# Mutating an antibody Fv against a cyanobacterial capsid protein

The target was a capsid protein from Cyanobacteriota, possibly a single domain of it: MSTLNQLNAIDETLFTELTAEQSEIVEGGMFLKIYSIESVVSRADVAGADDAYIKFQGNKVWGDKTMSTGDVRSVNVLRYFDKTFETVSLFDEDWGRDDHLGSFTVSRPTNGLAVASVSGSGSKYNVYYEVYA

The starting Fv, with each chain numbered sequentially: VH: EVKLLESGGGLVKPGGSLKLSCTASGIDFEESHLSWVRQIPEKRLEWVASIYLFDKTRYPDSVAGRFTISRDNVRNILYLQMSSLRSEDTALYYCARLPQLDYWGQGTLVTVSS VL: DIVMTQAAFSNPVTLGTSASISCRSTKSVVHDNDNYQLYWYLQKPGQSPQLLIYQADIRASGVPNRFSSSGSGTDFTLRISRVEAEDVGVYYCAQSYQLRLTFGGGTKLEIK

Nothing was measured at the bench; every structure and every effect on binding was a computed prediction.

## 1. Heavy-chain R58D and light-chain L99W

When heavy-chain R58D and light-chain L99W were made, predicted binding fell far below that of the starting design. The arginine had hydrogen-bonded to the backbone of target L113, while the leucine lay against target L113 and V115. Tryptophan may have been too bulky there, but the variant could not be placed reliably on the target, leaving the cause uncertain.

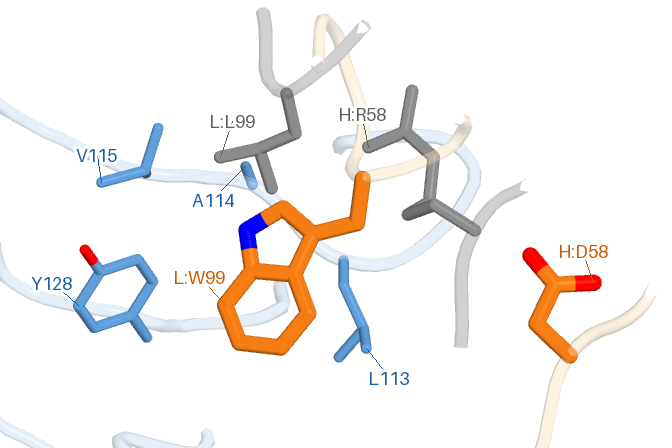
Light-chain L99W and heavy-chain R58D, with old side chains gray, new ones orange, and target L113, A114, V115 and Y128 blue. Only one of the repeated predictions is pictured each time, with dashes for its possible hydrogen bonds; the description keeps to bonds found in a majority of the models.

## 2. Heavy-chain F54D and K56V

With heavy-chain F54D and K56V, the binder was predicted to greatly underperform the starting design. The phenylalanine had rested on target Y35, S74 and N76. The lysine had touched target Y35 and L113 and formed a salt bridge with E130. No dependable complex emerged, but losing an aromatic ring and a charge pair plausibly hurt.

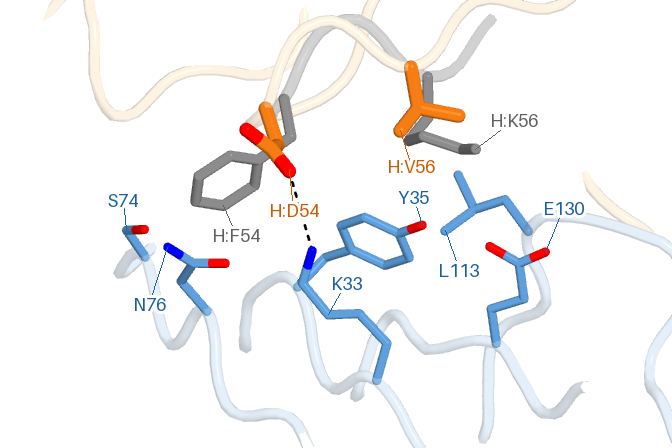
Heavy-chain F54D and K56V beside target Y35, S74, N76, L113 and E130.

## 3. Light-chain N33G and N35F

Introducing light-chain N33G and N35F raised predicted affinity, giving a new best design so far. Light-chain N35 had leaned on target S117, whereas phenylalanine also reached V40, V118, K124 and Y125. Light-chain N33 had only grazed the target, and glycine made no lasting contact. Surface buried by the ring probably helped, although neither mutation was tested alone.

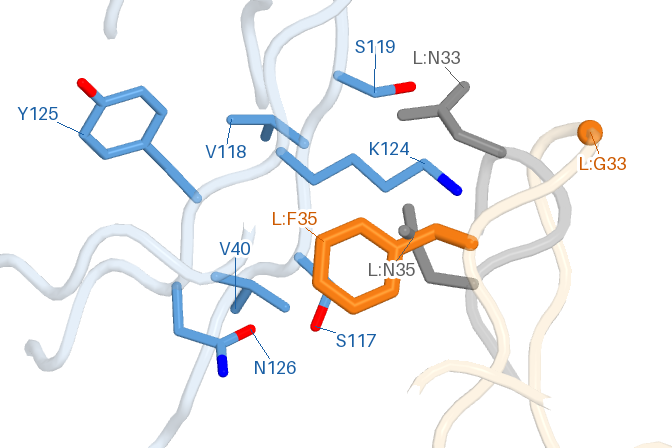
Light-chain N35F and N33G beside target V40, S117, V118, K124 and Y125.

## 4. Heavy-chain L53E and P99F

Modelled affinity after heavy-chain L53E and P99F stood far below that of the best design so far. The leucine had nestled against target S36, V72 and S74, and the proline against target E38. Burying a charge or crowding that glutamate with a ring could be costly, but no trustworthy structure was available to distinguish these possibilities.

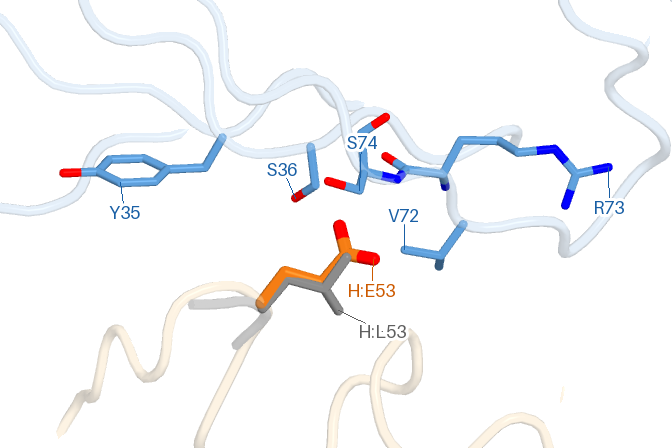
Heavy-chain L53E, laid onto the earlier design's pose, beside target S36, V72 and S74.

## 5. Heavy-chain H33Y and light-chain D32E

Here heavy-chain H33Y and light-chain D32E lowered predicted binding relative to variant 3. Tyrosine kept histidine's hydrogen bond to target S36 and its contacts with V72 and Y128, while light-chain position 32 still only brushed target S117. However, heavy-chain L53 lost target V72, and light-chain D34 and Q55 lost their hydrogen bonds to target K124. The larger ring may have nudged the interface out of register.

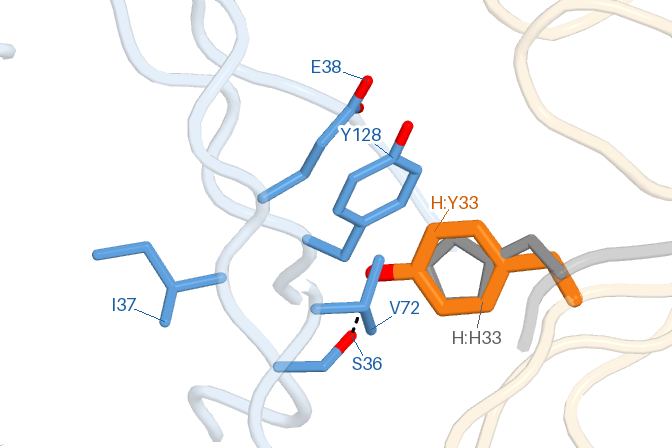
Heavy-chain H33Y beside target S36, V72 and Y128.

## 6. Heavy-chain Y52H and F54R

The heavy-chain Y52H and F54R variant was expected to bind far less tightly than the best design so far. The tyrosine had covered target L113 and Y128, and the phenylalanine target Y35, S74 and N76. More polar replacements may have suited this largely uncharged surface poorly, though their positions could not be modelled with confidence.

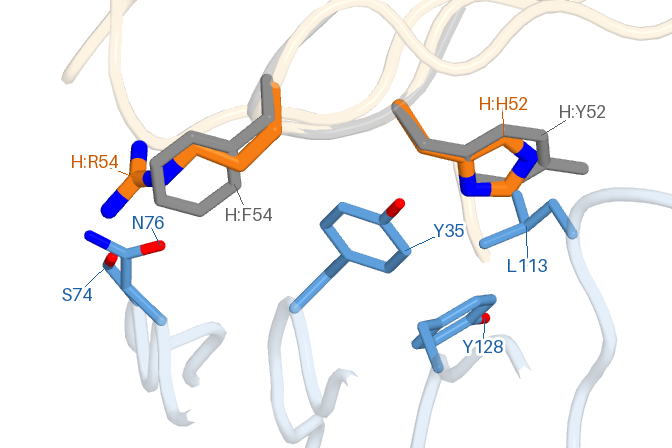
Heavy-chain F54R and Y52H, laid onto the earlier design's pose, beside target Y35, S74, N76, L113 and Y128.

## 7. Heavy-chain F54L and light-chain L99A

When heavy-chain F54L and light-chain L99A were made, computed binding dropped steeply, so variant 3 remained the best design so far. Both mutations shrank hydrophobic side chains, the first at target Y35, S74 and N76, the second at target L113, V115 and Y128. The new contacts were unresolved, but the result suggested that shape mattered as well as hydrophobicity.

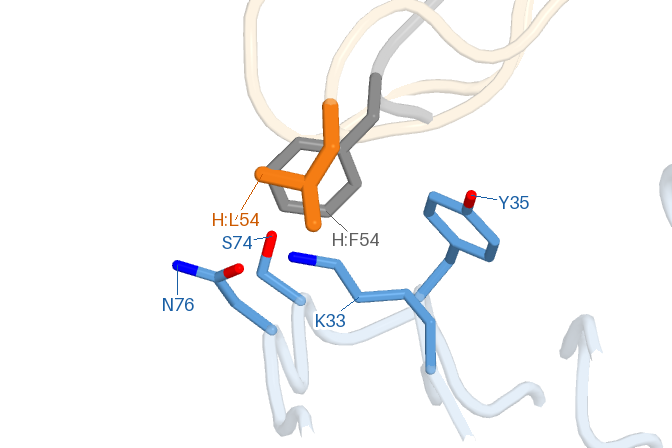
Heavy-chain F54L beside target Y35, S74 and N76.

## 8. Heavy-chain R58Q and light-chain Q37F

With heavy-chain R58Q and light-chain Q37F, the binder was predicted to outperform the best design so far, and both mutations were carried forward. The new glutamine only skimmed target L113, giving up arginine's hydrogen bond to that backbone. Light-chain position 37 traded its hydrogen bond with target S117 for ring packing, while light-chain F35 lost target Y125. Those hydrogen bonds therefore appeared dispensable, though the contacts did not clearly explain the gain.

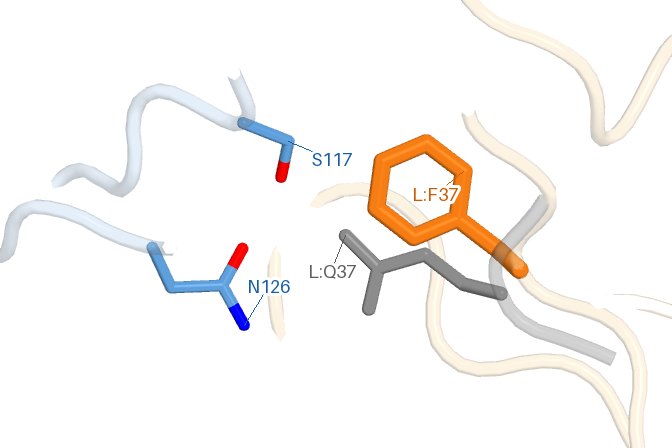
Light-chain Q37F beside target S117 and N126.

## 9. Heavy-chain L53W and L98D

Introducing heavy-chain L53W and L98D into variant 8 sharply lowered predicted affinity. Tryptophan retained leucine's contacts with target S36, V72 and S74 and added a hydrogen bond to S36. However, neighbouring heavy-chain F54 shifted from target S74 and N76 toward S36, L113 and Y128, and light-chain D34 lost its backbone hydrogen bond to target K124. Crowding was one possible cause. Another was repulsion, since aspartate replaced a leucine that had grazed acidic target E38, although it made no stable contact itself.

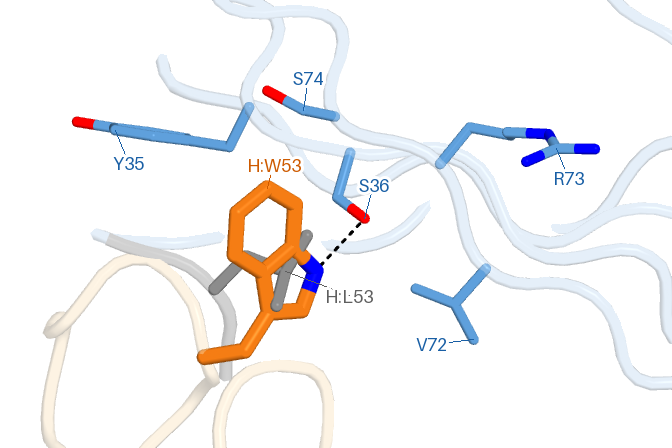
Heavy-chain L53W beside target S36, V72 and S74.

## 10. Heavy-chain Y52L and K56I

Computed affinity after heavy-chain Y52L and K56I stood far below that of the best design so far. Leucine kept tyrosine's contact with target Y128 but no longer reached L113. Isoleucine still lay against target Y35 and L113 but could not replace lysine's salt bridge to E130. Either loss, or both, could have mattered.

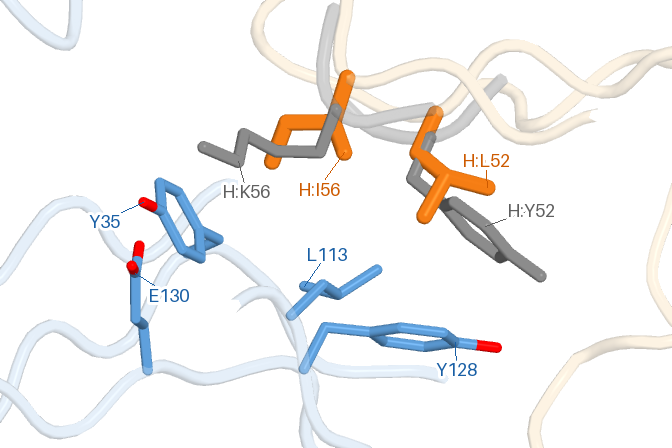
Heavy-chain K56I and Y52L beside target Y35, L113, Y128 and E130.

## 11. Light-chain D34E and F35M

Here light-chain D34E and F35M lowered modelled binding relative to variant 8. Glutamate preserved the backbone hydrogen bond to target K124 and gained a hydrogen bond to S119. Methionine held on to target S117 and K124 but lost V40, suggesting that the added polar contact did not make up for the ring's broader coverage.

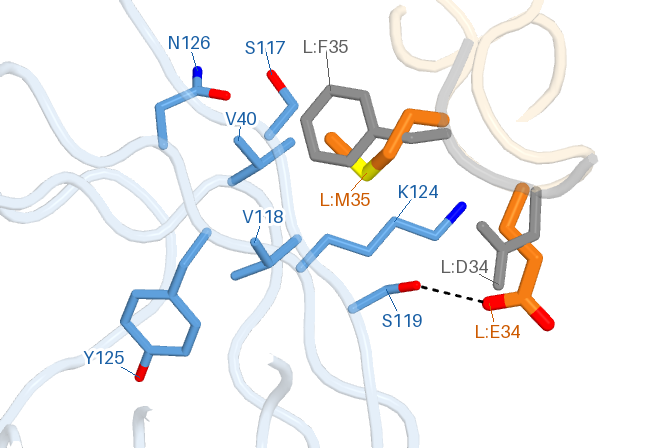
Light-chain F35M and D34E beside target V40, S117, S119 and K124.

## 12. Heavy-chain H33Y and L98I

The heavy-chain H33Y and L98I variant was predicted to bind much less tightly than the best design so far. Tyrosine kept the hydrogen bond to target S36 and the contact with Y128, but lost V72. Isoleucine gave up leucine's faint contact with target E38, and light-chain Q55 stopped packing against target K124. Together with variant 5, this suggested that histidine fitted better, although H33Y was never tested alone.

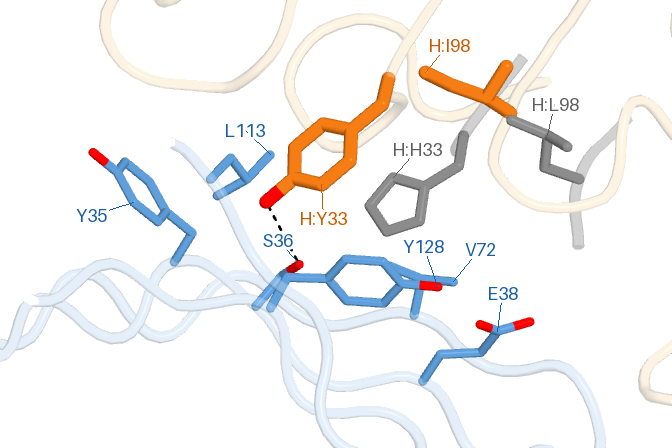
Heavy-chain H33Y and L98I beside target S36, E38, V72 and Y128.

## 13. Heavy-chain L53P and light-chain L99F

When heavy-chain L53P and light-chain L99F were made, expected binding fell far below that of variant 8. Proline left target V72 and only brushed Y35, S36 and S74, while phenylalanine added target A114 to leucine's contacts. Gains elsewhere included a salt bridge between light-chain D34 and target K124. However, heavy-chain K56 lost target L113, and light-chain F35 and F37 lost target V40 and S117, respectively. The lost packing seemingly outweighed the gains.

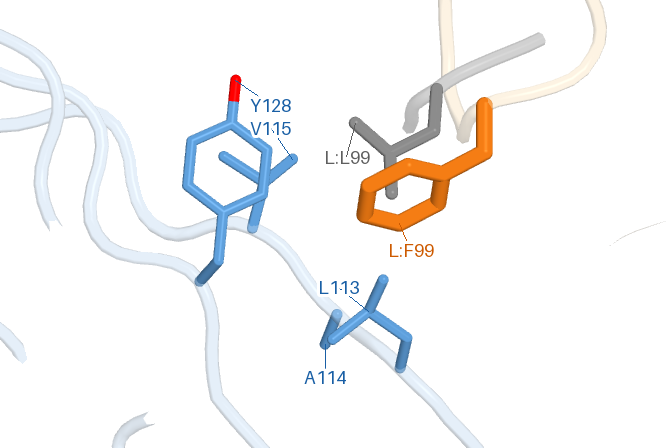
Light-chain L99F beside target L113, A114, V115 and Y128.

## 14. Heavy-chain P99S and light-chain G33P

With heavy-chain P99S and light-chain G33P, the binder was predicted to outperform the best design so far, and both mutations were kept. Where proline had simply rested against target E38, serine formed a hydrogen bond, a natural match for a carboxylate. Light-chain P33, like glycine, made no persistent contact but may have stiffened its loop. Light-chain L99 also gained target A114. Either mutation could have contributed.

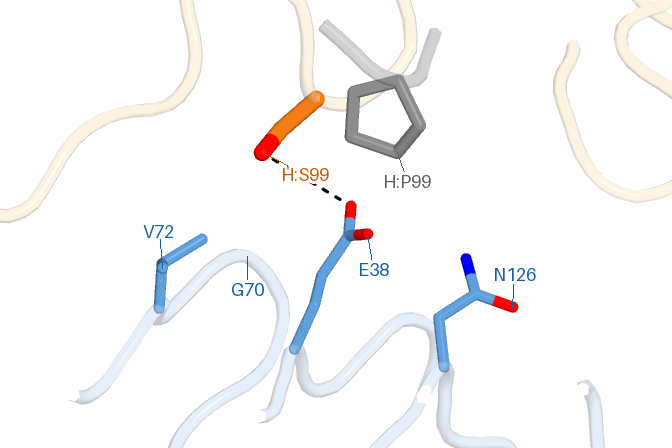
Heavy-chain P99S beside target E38, G70, V72 and N126.

## The resulting design

Variant 14 was the best overall, with predicted binding far better than at the start. It carried heavy-chain R58Q and P99S and light-chain N33P, N35F and Q37F.

Its sequence: VH: EVKLLESGGGLVKPGGSLKLSCTASGIDFEESHLSWVRQIPEKRLEWVASIYLFDKTQYPDSVAGRFTISRDNVRNILYLQMSSLRSEDTALYYCARLSQLDYWGQGTLVTVSS VL: DIVMTQAAFSNPVTLGTSASISCRSTKSVVHDPDFYFLYWYLQKPGQSPQLLIYQADIRASGVPNRFSSSGSGTDFTLRISRVEAEDVGVYYCAQSYQLRLTFGGGTKLEIK

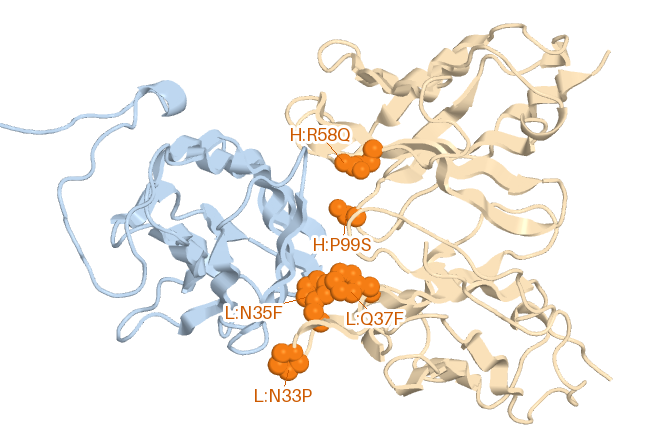
The whole final complex, with the target pale blue, the binder pale orange, and side chains that differ from the start as orange spheres.

## What this target wants

Because mutations came in pairs, preferences at single positions remained inferences. On the heavy chain, the predictions favored H33 and a medium-sized hydrophobic L53 against target S36 and V72, aromatic Y52 against target L113 and Y128, and aromatic F54 against target Y35. They also favored positively charged K56 opposite target E130 and a small hydrogen-bond donor, S99, beside target E38.

On the light chain, they favored phenylalanines at positions 35 and 37 around target S117, with the former reaching V40 and K124. They also favored leucine at position 99 against target L113 and V115, and intact hydrogen bonds from light-chain D34 and Q55 to target K124.

The predictions argued against adding charge at hydrophobic contacts, removing the salt bridge to target E130, resizing side chains that already fitted, and gaining a contact at the expense of the surrounding packing.